# Mutants of a minibinder against an aspartate/glutamate racemase family protein

The target was an aspartate/glutamate racemase family protein from Enterobacterales.

Target sequence: MSVVSNRGGRSPLVSIIESTCAEVQTQGLKKVGLVGTRFTMEADFFKRPFTEAGIQVVIPHSDEIDYIADKIHDELERGIIKPQTRDKFTAVIERMCQDEGIEAIILGCTELPLLFVGTELPVKALDTVDIHIETLFKALQ

Starting binder sequence: GYEERVRKYNEGQALKARKDNGEDIDVEKEIKKILSKKQYAKYIALYNRLSSEIPISPEDAPAFRLHLMIEVLI

Co-folded model of the target and the binder:
């Protein structure tokens, strides 16, 4: 079986997790933060490729995870964007920068980039959807 | 909740593995079974956005859709 672009999802296409990890490696980053759904932030499957590459993934503290997960579910997944929610998510990211030394923040669910439109975060944001699109685009060329 | 997301994620990965192993699968039908109504709407919206930016051949479309399903499940 060929590993070229018409393999039906074999070698030429990579997962969102793999593509994000590759981008982090390309940027030379060693410690990155992760915000997303509770499943994404707490499950091992997202972190494992990073750990294997020598990259530390930092998730928020448990009370911060609770807040983020609730707002994603109750507001963002319903299309509701509130400045107060954005400010508090930003404050969590600032704490992770200040206290934990993250070099970038992974936006681990598809709604998160919309929350931060028009704002400046304290570290670069890694939009997993954009990274995945770019990786898939390159693989299919 | 969390437990349901774990279950659906595992189902999605199993589906992807079956397709990767060469099984002849109606990928759209299977994705619709795995995703909740809300997740499916999110998947459709994401597919529409990305397909306008990426030229996907009919042969590559099933793999592309499976990757988007996993993205929606996480």

All structures and outcomes described here were predicted by computation, and none was measured in an experiment.

## D20E

In the starting binder, which served as the first template, D20 in helix 1 made a backbone hydrogen bond to target R10. According to the prediction, the D20E mutant probably bound about as strongly as the template, and it was not kept. E20 had no stable contact with the target, while binder E59 came to rest against target R7. The hydrogen bond was apparently either dispensable or offset by the new contact.

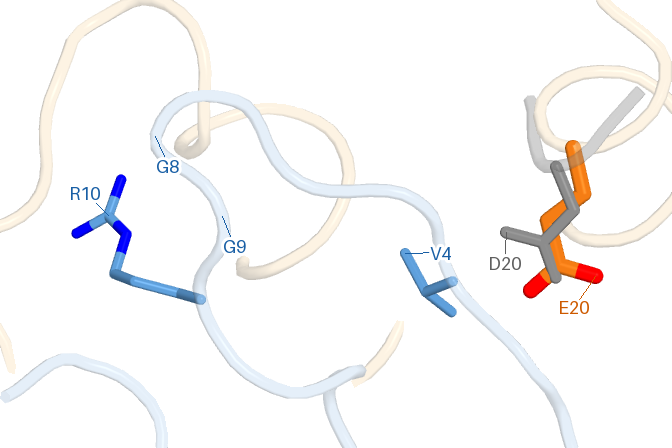
Binder mutation D20E is shown with the old side chain in gray, the new one in orange, and target V4, G8, G9 and R10 in blue. These views use one predicted model apiece and draw its polar contacts as dashes; the discussion ignores those that don't recur across predictions.

## K19L

Binder K19, also in helix 1, had no lasting contact with the target. The expectation from the model was that K19L left binding essentially unchanged, so the template stood. L19 found no partner either, although binder I74 gained a contact with target T40. A more hydrophobic side chain presumably offered little where it had no surface to cover.

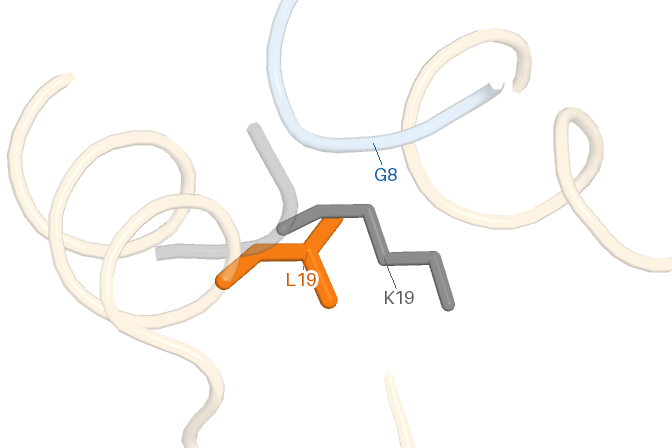
Binder mutation K19L is shown with target G8.

## K42I+L50A

In binder helix 3, K42 lay against target T110 and E111 and formed a salt bridge with the latter, while L50 touched target I133. Against the template, K42I+L50A was computed to be worse and was dropped. The mutant could not be placed reliably on the target, so its contacts were unknown. Loss of the charge pair or of hydrophobic bulk could each have contributed, but the mutations were not tested separately.

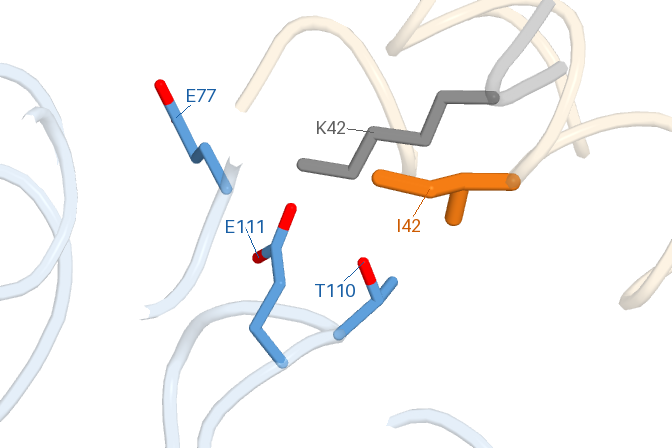
Binder mutation K42I is shown with target E77, T110 and E111.

## E71A

E71, in binder helix 4, touched target I16 and was hydrogen-bonded to target H132. E71A rendered the modelled binder far stickier toward the target, and this mutant became the template.

A71 retained the I16 contact without the hydrogen bond, and the binder shifted on the target. Binder K42 gained a salt bridge with target E77, while binder L46 and L50 reached target I133 and F137, respectively. Burying a carboxylate beside a hydrophobic residue is costly, and the small alanine may have removed that cost while letting helix 3 settle more closely.

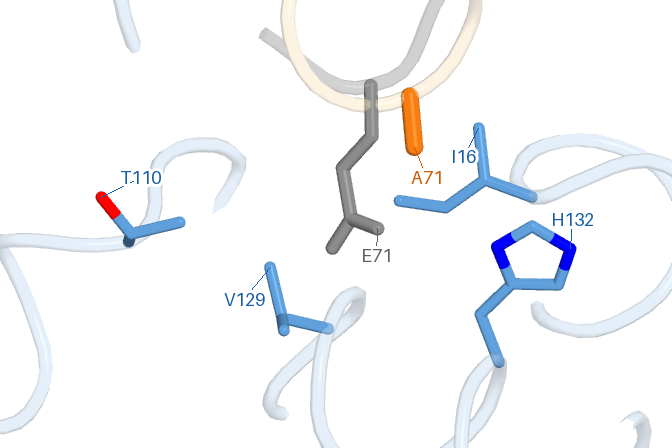
Binder mutation E71A is shown with target I16, T110, V129 and H132.

## D60Y

D60, in binder helix 4, formed a salt bridge with target R10. Built from the new template, D60Y was predicted to be much the weaker binder and was discarded. Y60 touched target V4, N6, P12 and L140, but the salt bridge was gone. Binder L46 also lost target V129 and I133, and binder L50 lost target F137. The ring's new contacts seemed a poor exchange for the charge pair and the seating of helix 3.

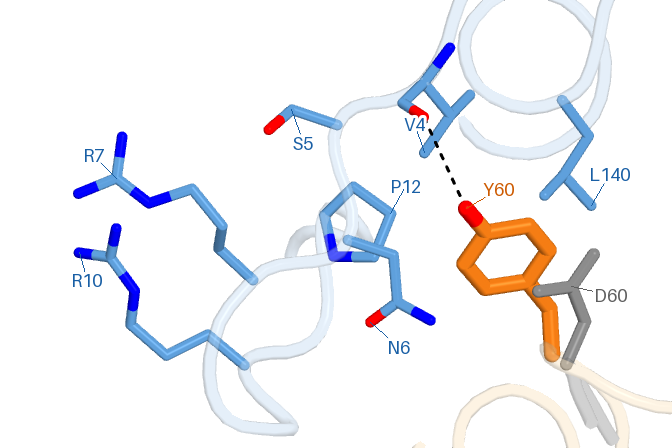
Binder mutation D60Y is shown with target residues including V4, N6, R10, P12 and L140.

## Y2L+V6I

Near the start of binder helix 1, Y2 rested on target R38 and F39, and V6 also met F39. The Y2L+V6I mutant was predicted to bind far less strongly than the template and was not kept. Both new side chains held the same partners, yet binder L46 parted from target I133, and binder L50 from target F137 and L140. The local contacts did not explain the result. An altered fit around F39 may have loosened helix 3, but neither mutation could be singled out.

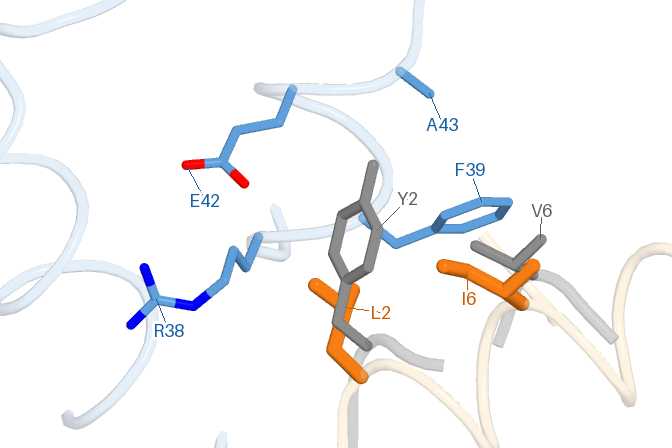
Binder mutations Y2L+V6I are shown with target R38, F39, E42 and A43.

## D20I

In the current template, binder D20 only grazed target V4, S5 and N6. The model suggested that D20I greatly weakened binding, and the template was retained. I20 made no persistent contact. Binder K38 gained a hydrogen bond to the backbone of target E77, while binder K42 lost its salt bridge to that residue. Since glutamate had been tolerated earlier, this peripheral position may have suited an acidic side chain better than a hydrophobic one, though the contacts hardly explained so large a loss.

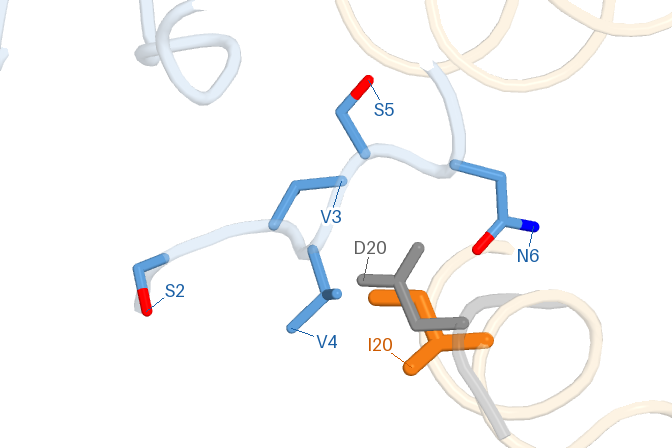
Binder mutation D20I is shown with target S2, V3, V4, S5 and N6.

## V6E

Binder V6 sat against target F39 from helix 1. Compared with the template, V6E was computed to be better, and it was carried forward alongside E71A. E6 still touched F39 and gained no new partner, so the contacts did not explain the improvement. Possibly its methylene groups covered the ring while its charged tip stayed in water. Glutamate also generally suits a helix better than β-branched valine does.

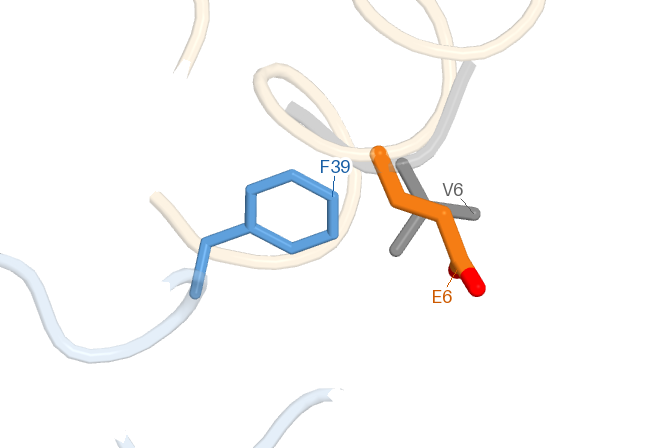
Binder mutation V6E is shown with target F39.

## Y9W

Y9, a turn further along binder helix 1, contacted target F39 and F45. In the prediction, Y9W made the binder adhere less well, and it was set aside. W9 kept both phenylalanines and also reached target I16 and I17. Binder H67 gained a hydrogen bond to the backbone of target V14, and binder I74 met target I16, but binder L46 lost target V129 and I133. The larger ring may have been accommodated at the expense of helix 3.

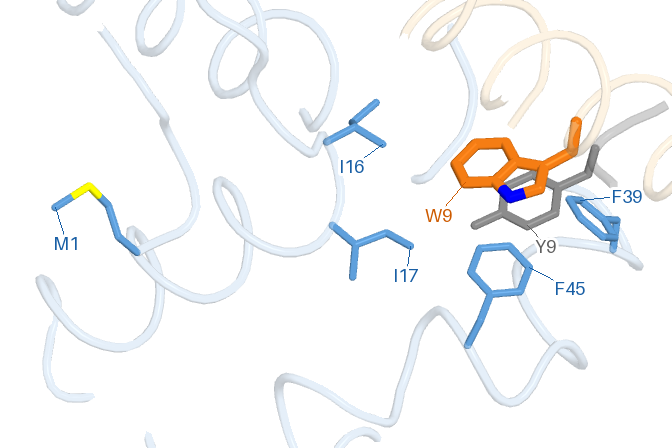
Binder mutation Y9W is shown with target M1, I16, I17, F39 and F45.

## Y9Q

The same binder tyrosine, lying against target F39 and F45, was next replaced by glutamine. Built from the template, Y9Q was predicted to be neither clearly stronger nor weaker and was not adopted. Q9 still met both rings. Binder I74 gained target I16 but lost target F46, and binder R5 lost target T37. An aromatic side chain therefore appeared unnecessary at position 9.

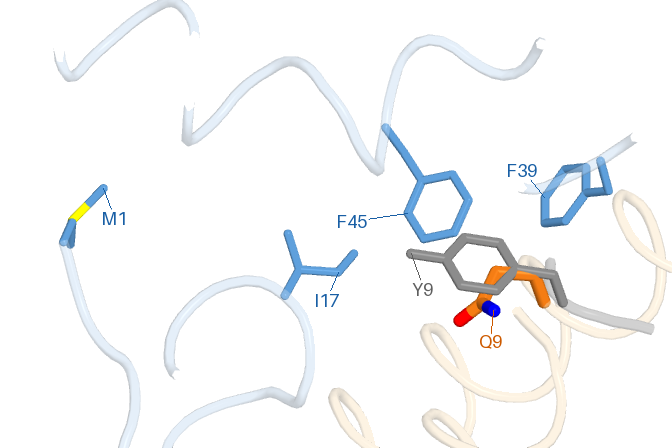
Binder mutation Y9Q is shown with target M1, I17, F39 and F45.

## Y2R+R5H

In this template, binder Y2 touched target R38, F39 and E42, while binder R5 lay along target T37 and F39 and formed a salt bridge with target E77. By the prediction, Y2R+R5H probably bound far less strongly, and it was rejected.

R2 formed a salt bridge with E42 but left R38 and F39, and H5 kept T37 and F39 but lost E77. Elsewhere, binder I54 met target L140, binder H67 hydrogen-bonded to the target V14 backbone, and binder I74 met target I16, while binder L46 lost target I133. The pair may have disturbed the fit around F39, but the loss could not be assigned to either mutation or to any single contact.

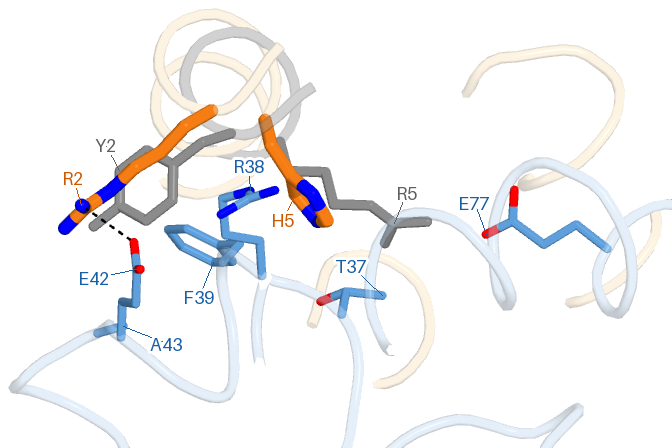
Binder mutations Y2R+R5H are shown with target T37, R38, F39, E42, A43 and E77.

## I54T+F64V

I54, in a binder loop, touched target F137 and Q141, and F64 in binder helix 4 touched target L13, L136 and L140. The model indicated that I54T+F64V strengthened binding, and both mutations joined the template.

T54 contacted F137 and L140 and hydrogen-bonded to Q141, while V64 kept L13 and L140. Binder D60 gained a salt bridge with target R7 and contacts with target L13 and L140, although binder I56 lost L140. Threonine may have supplied a polar partner for the glutamine, and the smaller valine may have let helix 4 approach more closely. Their separate contributions were not resolved.

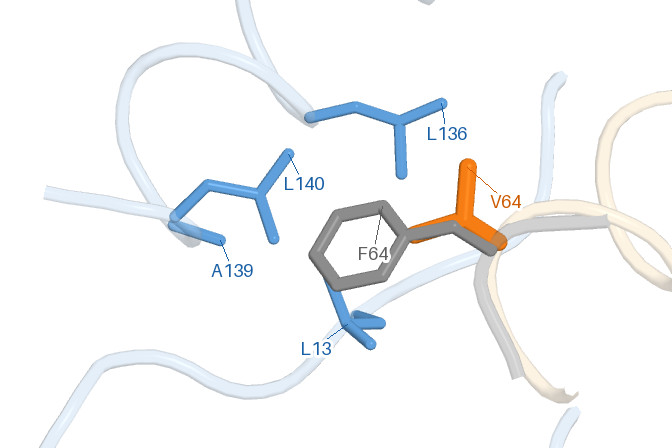
Binder mutation F64V is shown with target L13, L136, A139 and L140.

## D20F

Binder D20 now made only glancing contact with target V3. Relative to the template, D20F was computed to be worse and was not kept. F20 spread across target V4, S5, N6, P12 and L13 and made a backbone hydrogen bond to N6. The binder shifted, bringing its Y2 against target E42 and A43 and its K16 against target L13.

In helix 3, however, binder L46 lost target V129, and binder R49 lost both target I133 and its salt bridge with target D130. As with isoleucine, a hydrophobic residue at position 20 seemed to cost more useful interactions elsewhere.

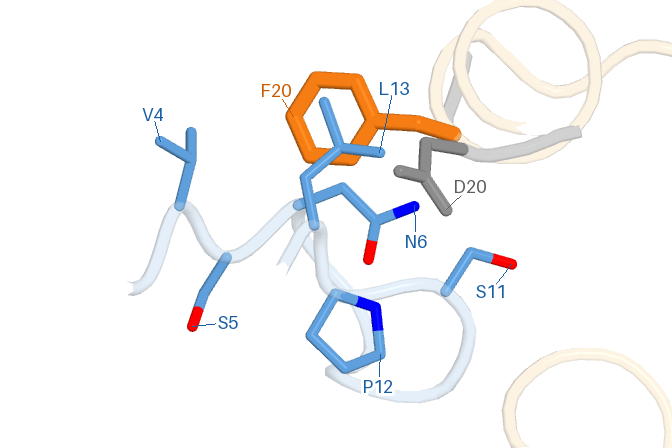
Binder mutation D20F is shown, with the old binder overlaid on the new pose, beside target V4, S5, N6, S11, P12 and L13.

## Y2G

Binder Y2 leaned on target R38 and F39. Y2G left the modelled binder about as sticky toward the target as before, and the template was unchanged. G2 merely brushed F39, and binder I74 picked up target I16. The tyrosine ring thus seemed to contribute little in this template, which suggested that its removal alone might not explain the earlier double mutants.

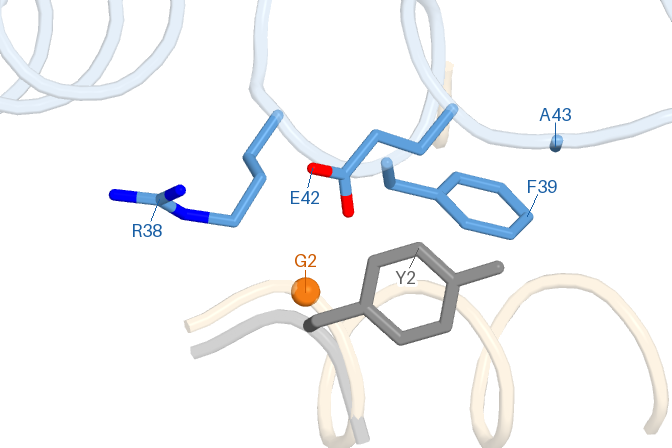
Binder mutation Y2G is shown with target R38, F39, E42 and A43.

## Y9F

Binder Y9 still contacted target F39 and F45. Derived from the template, Y9F was predicted to be neither a stronger nor a weaker binder, so tyrosine stayed. F9 kept the same partners, implying that the hydroxyl group was unimportant. Taken with Y9Q and Y9W, this suggested that size mattered more here than polarity.

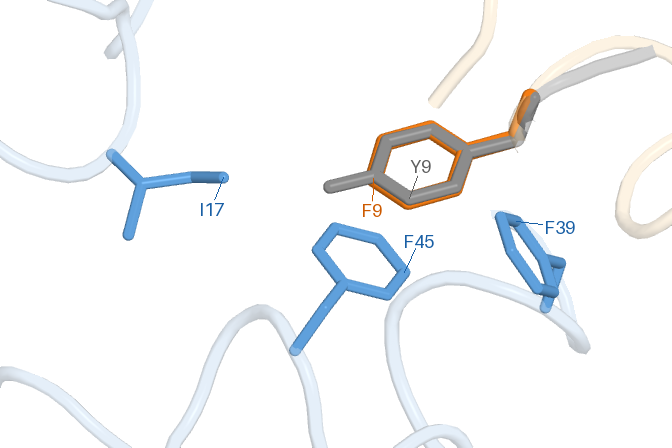
Binder mutation Y9F is shown with target I17, F39 and F45.

## R5P

Binder R5 touched target T37 and F39 and formed a salt bridge with target E77. The R5P mutant was predicted to bind about as strongly as the template and was not adopted. P5 retained only F39, while binder Y2 gained target E42 and A43. The salt bridge appeared dispensable, and proline may have been tolerated because it sat near the start of the helix, where it disrupts backbone hydrogen bonding least.

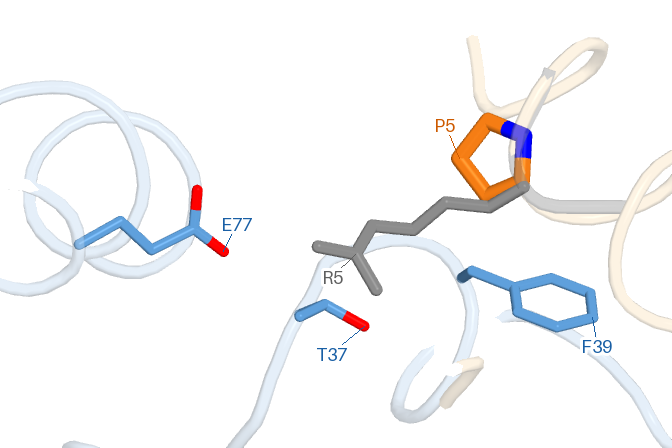
Binder mutation R5P is shown with target T37, F39 and E77.

## E6K

E6K reversed the charge of binder E6, which lay against target F39. The computed expectation was that binding remained much the same, and glutamate was retained. K6 also touched F39, and binder I74 gained target I16. The earlier benefit of V6E therefore probably came from a long, helix-compatible side chain with a polar tip, whatever the sign of its charge.

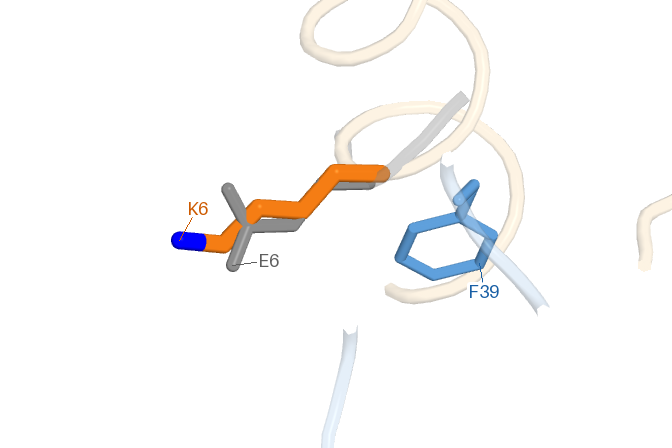
Binder mutation E6K is shown with target F39.

## E53R+T54V

E53, in binder helix 3, touched target F137, and binder T54 contacted target F137 and L140 while hydrogen-bonding to target Q141. Against the template, E53R+T54V was computed to be roughly equivalent and was not carried forward. R53 kept F137 and added a salt bridge with target E134. V54 kept the hydrophobic contacts but lost the hydrogen bond, and binder R49 lost target I133. The gains and losses may have cancelled, or each may have mattered little.

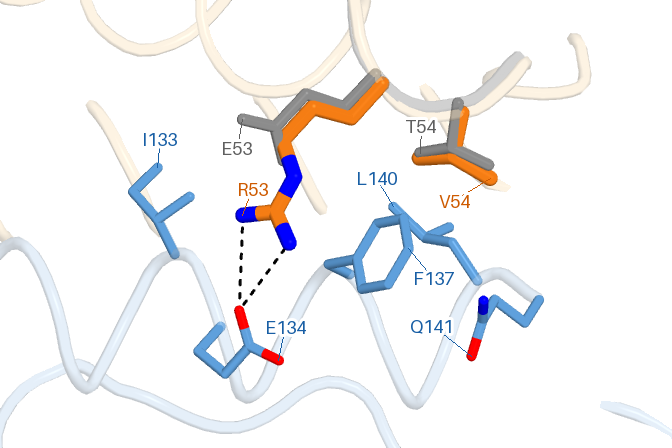
Binder mutations E53R+T54V are shown with target I133, E134, F137, L140 and Q141.

## The resulting design

The best design overall was V6E+I54T+F64V+E71A. It was predicted to bind far better than the starting binder, and its interface was modelled with confidence.

Final binder sequence: GYEERERKYNEGQALKARKDNGEDIDVEKEIKKILSKKQYAKYIALYNRLSSETPISPEDAPAVRLHLMIAVLI

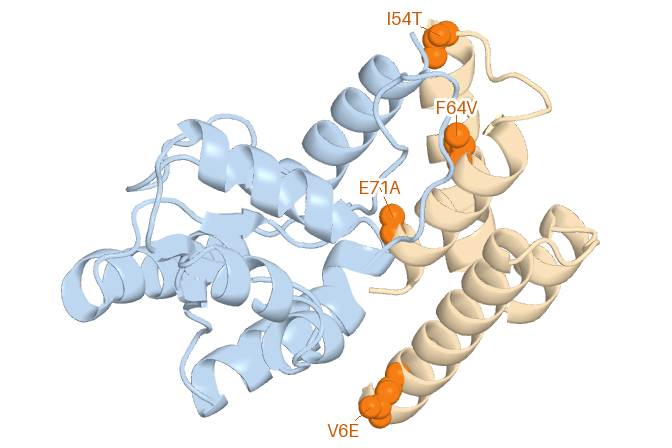
The whole final complex is shown with the target in pale blue, the binder in pale orange, and the side chains that differ from the start as orange spheres.

## What the predictions favored

The predictions favored a binder that held helix 3 against the target's hydrophobic V129, I133, L136, F137 and L140, chiefly through binder L46 and L50. Charged binder residues flanked this patch, with K42 pairing with target E77 and E111, R49 with target D130, and D60 with target R7 and R10. A small nonpolar residue was favored at binder position 71, beside target I16, as was the combination of threonine at 54 and valine at 64. Binder H67, L68 and I74 also lined the interface but were not varied.

Around target F39 and F45, binder position 6 was best served by a long side chain of either charge, and position 9 accepted tyrosine, phenylalanine or glutamine. Y2G and R5P were each tolerated, although Y2L+V6I and Y2R+R5H were strongly disfavored in earlier templates.

The predictions also argued against K42I+L50A, glutamate at binder position 71, tyrosine at 60, tryptophan at 9, and hydrophobic residues at 20. Larger aromatic side chains added local contacts while helix 3 lost some of its own, and the predictions favored keeping that helix seated.